# Mutational analysis of a nanobody designed against a lipocalin-like protein

The target was a lipocalin-like domain-containing protein from Flavobacteriaceae.

Target sequence: MKKLLYVLVIISLWTASNCSKIPENNDPIIGIWSKEEQNEKNSKLRQEWIFNDAYLGRHHQYQDNQKIVQTDFKWSQEEGVYTLTYPGTEMLNDKVRMQTAIDIEMLEDLQGNLFALRDSLWLCCD

Starting nanobody, numbered sequentially rather than by an antibody scheme: QVQLVESGGGLVQPGGSLRLSCAASGFTISDYYMGWFRQDPGKEREFVAALSWDGDSTAYADSVKGRFTISRDNAKNTLYLQMNNPKPEDTAVYYCARAKSSSGFSTGYGIDYWGQGTQVTVSS

Predicted structure:
Amino acid sequence: MKKLLYVLVIISLWTASNCSKIPENNDPIIGIWSKEEQNEKNSKLRQEWIFNDAYLGRHHQYQDNQKIVQTDFKWSQEEGVYTLTYPGTEMLNDKVRMQTAIDIEMLEDLQGNLFALRDSLWLCCD
Amino acid sequence: QVQLVESGGGLVQPGGSLRLSCAASGFTISDYYMGWFRQDPGKEREFVAALSWDGDSTAYADSVKGRFTISRDNAKNTLYLQMNNPKPEDTAVYYCARAKSSSGFSTGYGIDYWGQGTQVTVSS
């Protein structure tokens, strides 16, 4: 019983490692994306998603410029749809598409609502 | 007019089961993230469970994992919380909530509507 579970855990770790070693990831989603909004009390919430080339990322939430959430996420892409999962947290998965309109790169959820905008300050430093 | 109406609360014995319902009107629940919160008197509302708009993702508070199940029936525009093996610490007022984003359940910024709540009491 426990030995079979042990083997399944080991196999899972191996397959995840092997998947991360498949071809070089040049996905256009790699980079920093952010969204800013205000609530009724003029408190400002800023969220950012930092996608890396290992199909992982970092998610931050700031309330009035103070970081209140910091968590990791995993991402994958299938047919232009990106799925973000937040293992070990109480956050639901997100599904988004990249959209571009006249020099503005954005992520939209599958219902067309704005999810985040690409952080242009990142690009100016390279 | 958006409304969320919870029902199905009441008295339940430990080890029993209870199913809460949240009937939604004025919107289609499959367009939104939906969730359940609970509150003891004098405390802040506590996250219980959430369901993504497409139904593919669920999240649960650690205290209810394996015992509670969130689900919905799109034809009835109704969200459910199946409470199996309830414990006395599950006693609370349970609220249905709607959000446009997953972060609404962690920060409260995205929750735009709450139900009025239904009392669940787990006796010993």

All structures, and all judgments of whether a mutation strengthened, weakened or preserved binding, were computed rather than measured.

## Step 1. S102N

S102N, in CDR3, was predicted to boost binding. The nanobody's Ser102 had packed against target Leu92 and hydrogen-bonded to Asp94. Asparagine kept these contacts, rested against Asp94 and added a hydrogen bond to the Leu92 backbone. The longer reach of its amide probably outweighed the loss of a hydrogen bond between nanobody Tyr109 and target Ser43. This variant became the working design.

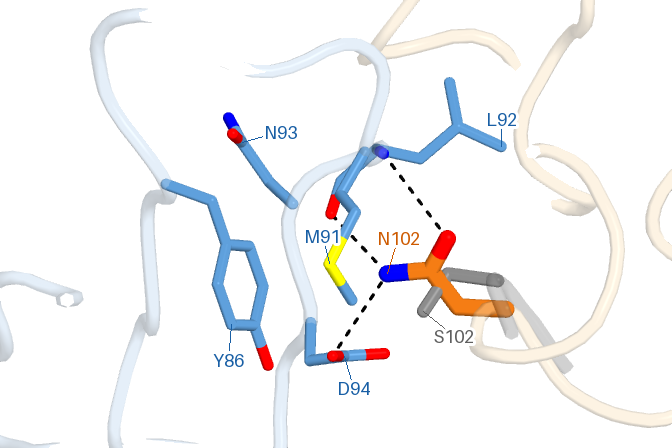
S102N with target Met91, Leu92, Asn93 and Asp94; in the close-ups, old side chains are gray, new ones orange and target residues blue. Dashes in these pictures mark polar contacts in a single prediction; the description keeps to bonds found in a majority of the models.

## Step 2. S30D/S52G

S30D/S52G ranked lower than the working design and was dropped. Ser30 in CDR1 had only grazed target Gln111, as had Ser52 in CDR2 with Leu92, yet the mutant complex could not be modelled with confidence. Such marginal contacts did not explain the result, and neither mutation could be singled out.

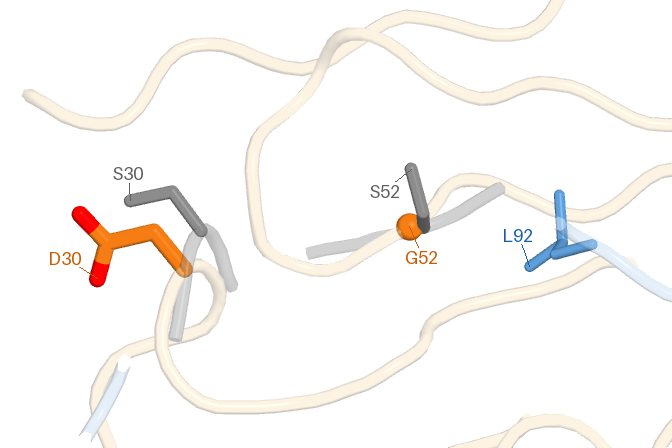
The S30D/S52G variant, with target Leu92.

## Step 3. Y33F/S57T

Y33F/S57T was predicted to diminish binding and was not kept. Tyr33 in CDR1 had lain against target Leu92, while Ser57 in CDR2 had packed against Leu92 and Asn93 and hydrogen-bonded to the Asn93 backbone. No reliable binding geometry emerged for the mutant. Either removing the tyrosine hydroxyl or adding a methyl group at position 57 could have disturbed the fit around this target loop.

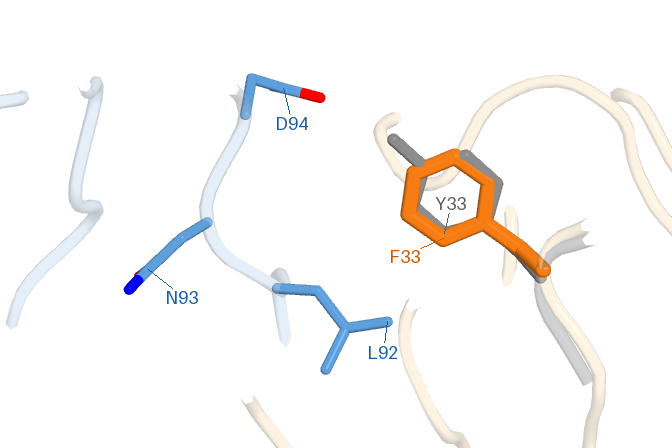
Y33F with target Leu92, Asn93 and Asp94.

## Step 4. L51S/S57Y

The CDR2 pair L51S/S57Y ranked far lower and was discarded. Leu51 had made only a glancing contact with target Leu92, whereas Ser57 had fitted closely against Leu92 and Asn93. The mutant's placement was uncertain. A tyrosine ring may have been too large for the serine's site, although losing the hydrophobic Leu51 could also have unsettled CDR2.

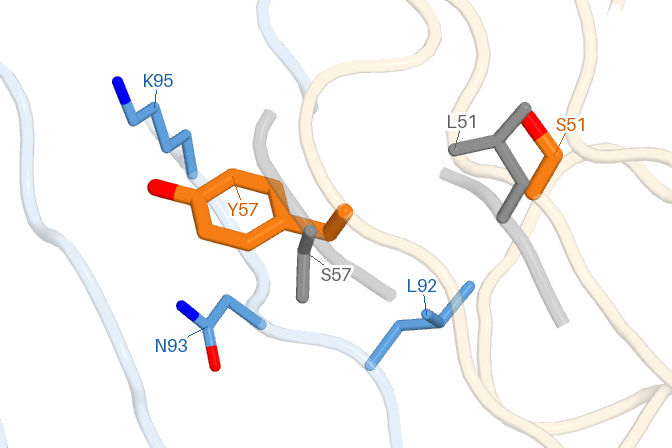
L51S/S57Y with target Leu92, Asn93 and Lys95.

## Step 5. A59S/S103T

A59S/S103T was predicted to be advantageous, and both mutations entered the working design. In CDR2, Ser59 preserved the alanine's packing against target Glu90 and Leu92 and added a hydrogen bond to the Glu90 backbone. In CDR3, Thr103 kept the serine's hydrogen bond to target Gln47 and also packed against that residue.

Elsewhere, nanobody Asp62 lost a backbone hydrogen bond to Glu90 but also escaped its like charge, and Asn102 stopped packing against target Asp94. Both new side chains added contacts with little extra bulk, so either could have contributed.

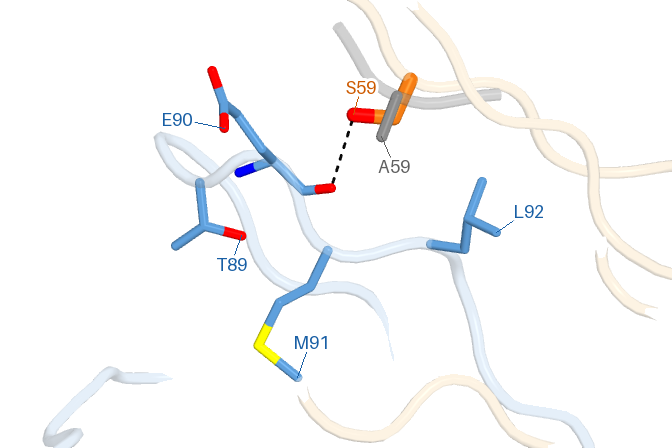
A59S with target Thr89, Glu90, Met91 and Leu92.

## Step 6. T107N

T107N, in CDR3, was predicted to be damaging and was rejected. Thr107 had no persistent contact with the target, and asparagine merely brushed target Gln61 and Val69. The contacts offered no clear explanation, though the branched threonine may have helped shape the loop.

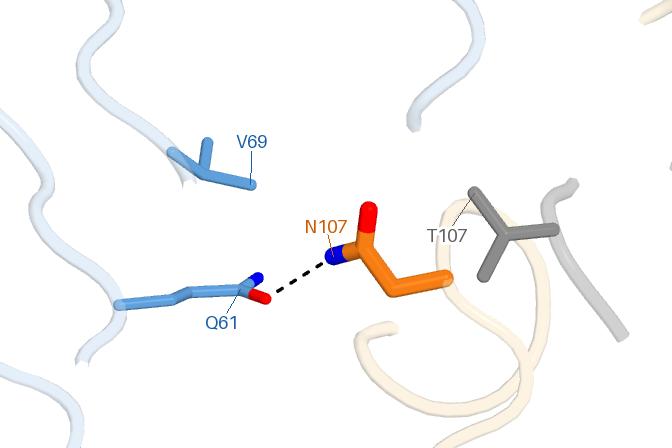
T107N with target Gln61 and Val69.

## Step 7. Y109F

Y109F, in CDR3, was predicted to be tolerated, ranking about level with the working design. Tyr109 had packed against target Leu45, and phenylalanine extended this contact to Glu37, Gln38 and Asn39 on the target's strands. The hydroxyl thus appeared dispensable, but the broader packing brought no evident gain. The working design retained tyrosine.

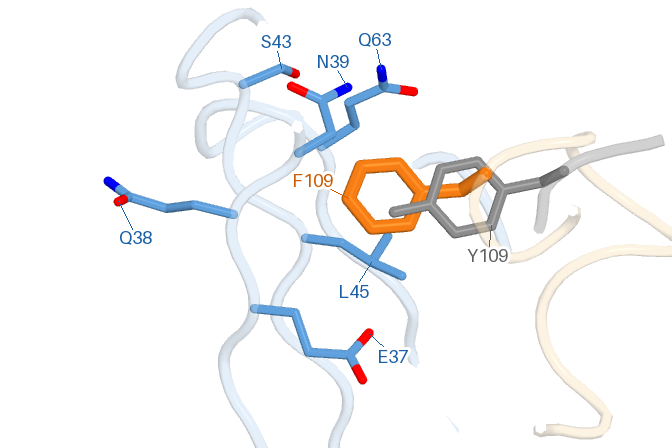
Y109F with target Glu37, Gln38, Asn39, Ser43, Leu45 and Gln63.

## Step 8. N102R/G104N

The CDR3 pair N102R/G104N ranked lower and was set aside. Arg102 formed a salt bridge with target Asp94, hydrogen-bonded to Gln47, His59 and Tyr86, and packed against Trp49, Asp94 and Phe115. However, it gave up the asparagine's packing and backbone hydrogen bond at Leu92, and nanobody Thr103 lost its hold on Gln47. Asn104, like the glycine before it, scarcely reached the target.

The arginine's new contacts may not have compensated for those lost, or CDR3 may have needed the flexibility of Gly104.

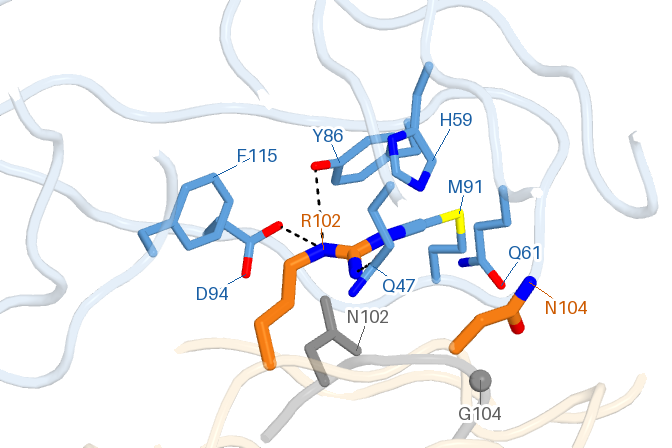
N102R/G104N with target Gln47, His59, Gln61, Tyr86, Met91, Asp94 and Phe115.

## Step 9. S106K

S106K, in CDR3, was predicted to diminish binding and was not adopted. Ser106 had packed against target Glu90, but lysine made only slight contact and formed no salt bridge despite its complementary charge. Nanobody Tyr109 gained packing against target Asn39 and Gln63, while Thr103 lost its hydrogen bond to Gln47 and Asp62 again lay near the like charge of Glu90. The long side chain seemed to shift the interface without finding a partner.

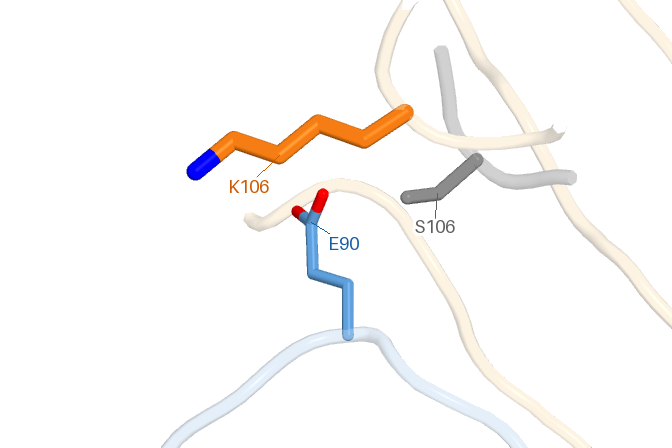
S106K with target Glu90.

## Step 10. S57T

S57T alone ranked far lower, leaving the working design unchanged. Serine had nestled against target Leu92 and Asn93, hydrogen-bonded to the latter's backbone; with threonine, no dependable model of the complex was obtained. Because threonine retains a hydroxyl, its extra methyl group probably crowded the site or altered CDR2's conformation. This mutation could also have accounted for the decline in step 3.

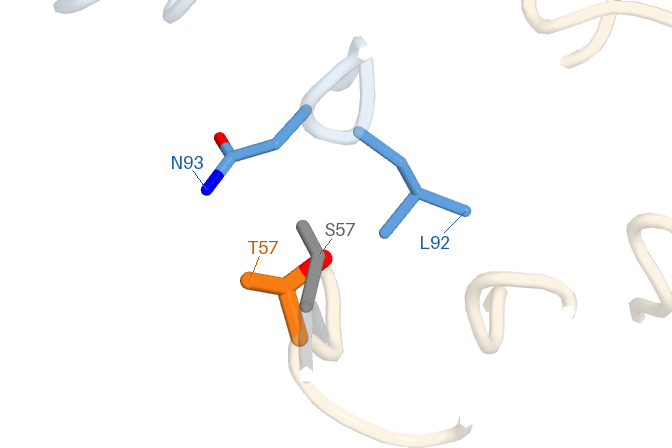
S57T with target Leu92 and Asn93.

## Step 11. D56G/S57T

D56G/S57T was predicted to be severely damaging and was abandoned. It removed the carboxylate of CDR2's Asp56, which had formed a salt bridge with target Lys95, and again altered the serine beside Leu92 and Asn93. The binding geometry remained unresolved. A flexible neighbouring glycine evidently did not rescue Thr57, and the cost of losing Asp56 could not be separated out.

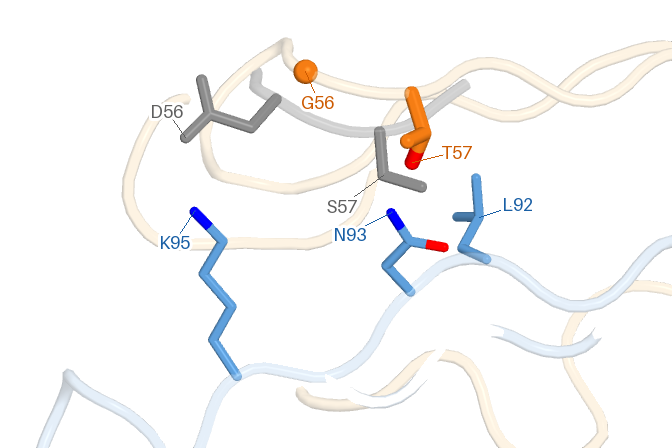
D56G/S57T with target Leu92, Asn93 and Lys95.

## Step 12. T103S/Y109F

T103S/Y109F was predicted to boost binding greatly and became the working design. The restored Ser103 gave up threonine's packing against target Gln47 but hydrogen-bonded to both Gln47 and Glu37. Whereas Tyr109 had rested only on target Leu45, Phe109 spread across Glu37, Gln38, Asn39, Ser43, Lys44 and Leu45 and made a backbone hydrogen bond to Asn39. Nanobody Thr107 also gained a hydrogen bond to target Gln63, although Asp62 came close to Glu90 again.

Because Y109F alone had been neutral, the smaller residue at 103 may have let CDR3 settle more fully against the strands. T103S was not tested with Tyr109 retained, so its dependence on phenylalanine remained open.

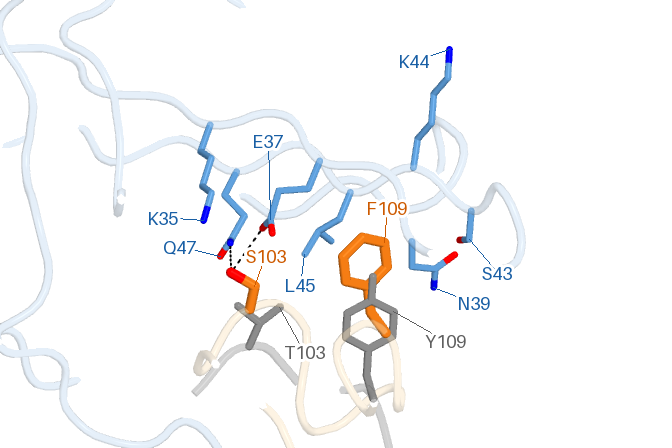
T103S/Y109F with target Lys35, Glu37, Asn39, Ser43, Lys44, Leu45 and Gln47.

## Step 13. D54I

D54I, in CDR2, ranked far lower and was rejected. Asp54 had formed a salt bridge with target Lys95, which isoleucine could only pack against. Nanobody Ser103 also lost its hydrogen bonds to target Glu37 and Gln47.

There were gains: nanobody Tyr33 hydrogen-bonded to Asp94, Ser52 packed against Leu92, Asn102 packed against Met91, and Asp62 moved away from Glu90. These apparently could not replace the charge pair and the CDR3 hydrogen bonds.

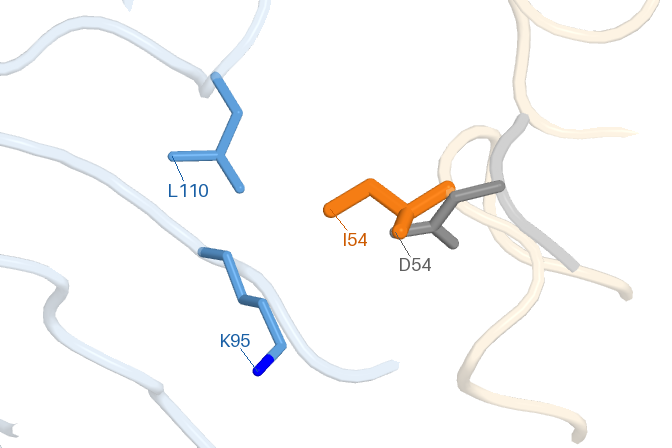
D54I with target Lys95 and Leu110.

## Step 14. S52I/K100Y

S52I/K100Y was predicted to diminish binding sharply and was not carried forward. Ser52 in CDR2 had lightly touched target Leu92, and Lys100 in CDR3 had skirted Gln111 and Asn113. The mutant could not be confidently positioned on the target. Bulkier, more hydrophobic side chains may have distorted either loop, but the sparse original contacts did not reveal a cause.

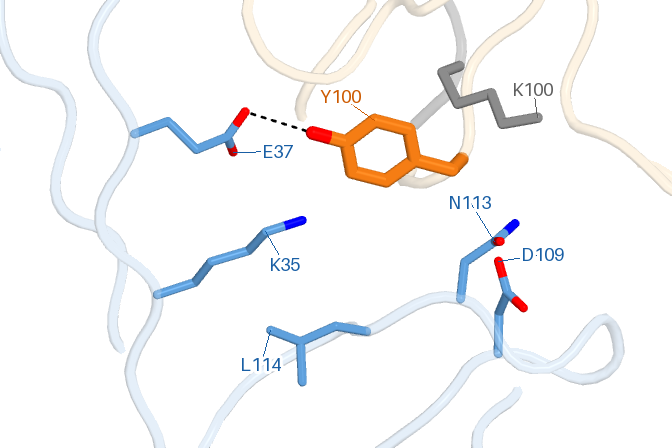
K100Y with target Lys35, Glu37, Asp109, Asn113 and Leu114.

## Step 15. T58M/N102F

T58M/N102F ranked far lower and was discarded, having yielded no trustworthy model of the complex. Thr58 in CDR2 had been marginal to target Leu92, whereas Asn102 had packed against it and hydrogen-bonded to its backbone and to Asp94. A phenylalanine side chain cannot form those bonds, making it the likelier cause, although a contribution from Met58 was not excluded.

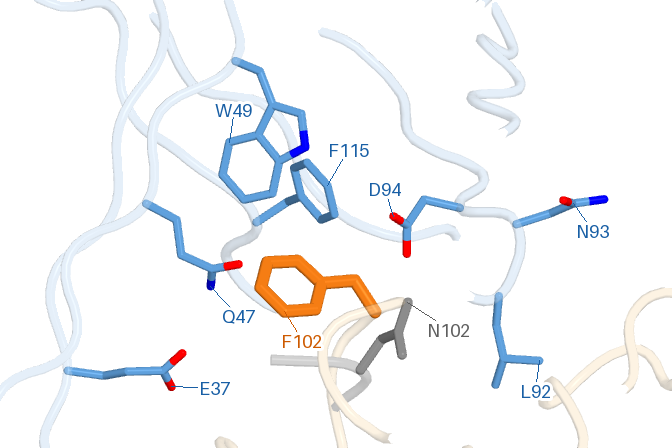
N102F with target Glu37, Gln47, Trp49, Leu92, Asn93, Asp94 and Phe115.

## Final design and target preferences

The best design came from step 12 and carried A59S/S102N/Y109F, with position 103 back at its original serine. It ranked far higher than the starting nanobody, and its interface was predicted with confidence.

Final sequence: QVQLVESGGGLVQPGGSLRLSCAASGFTISDYYMGWFRQDPGKEREFVAALSWDGDSTSYADSVKGRFTISRDNAKNTLYLQMNNPKPEDTAVYYCARAKSNSGFSTGFGIDYWGQGTQVTVSS

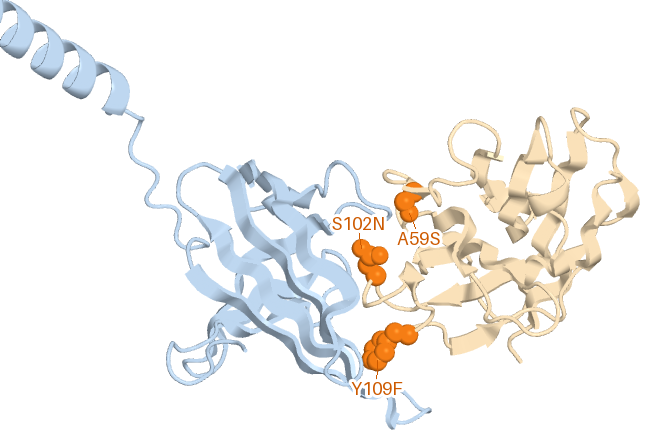
The final complex, with the target in pale blue, the nanobody in pale orange and side chains that differ from the start as orange spheres.

The predictions favored a close fit around target Leu92, provided by nanobody Tyr33, Ala50, Ser57, Ser59 and Asn102. Compact polar side chains suited the backbone of this target loop: Ser57 bonded to Asn93, Ser59 to Glu90, and Asn102 to Leu92, as well as to the nearby Asp94. Target Lys95 paired with the acidic Asp54 and Asp56, with direct evidence of importance only for Asp54.

On the target's strands, the predictions favored a small hydroxyl residue at nanobody position 103 for Glu37 and Gln47, combined with phenylalanine at 109 over Glu37–Asn39 and Ser43–Leu45, and threonine at 107 near Gln63. Nanobody Phe47 against Glu90, Trp53 against Leu110 and Gln111, and the Asp31 backbone bond to Gln111 completed the interface but were never varied.

The predictions argued against enlarging nanobody Ser57 even to threonine, replacing Asp54 with a hydrophobic residue, or introducing lysine at 106 or asparagine at 107. Large side chains at 102 and replacements of Ser52 also fared poorly, though only in double mutants.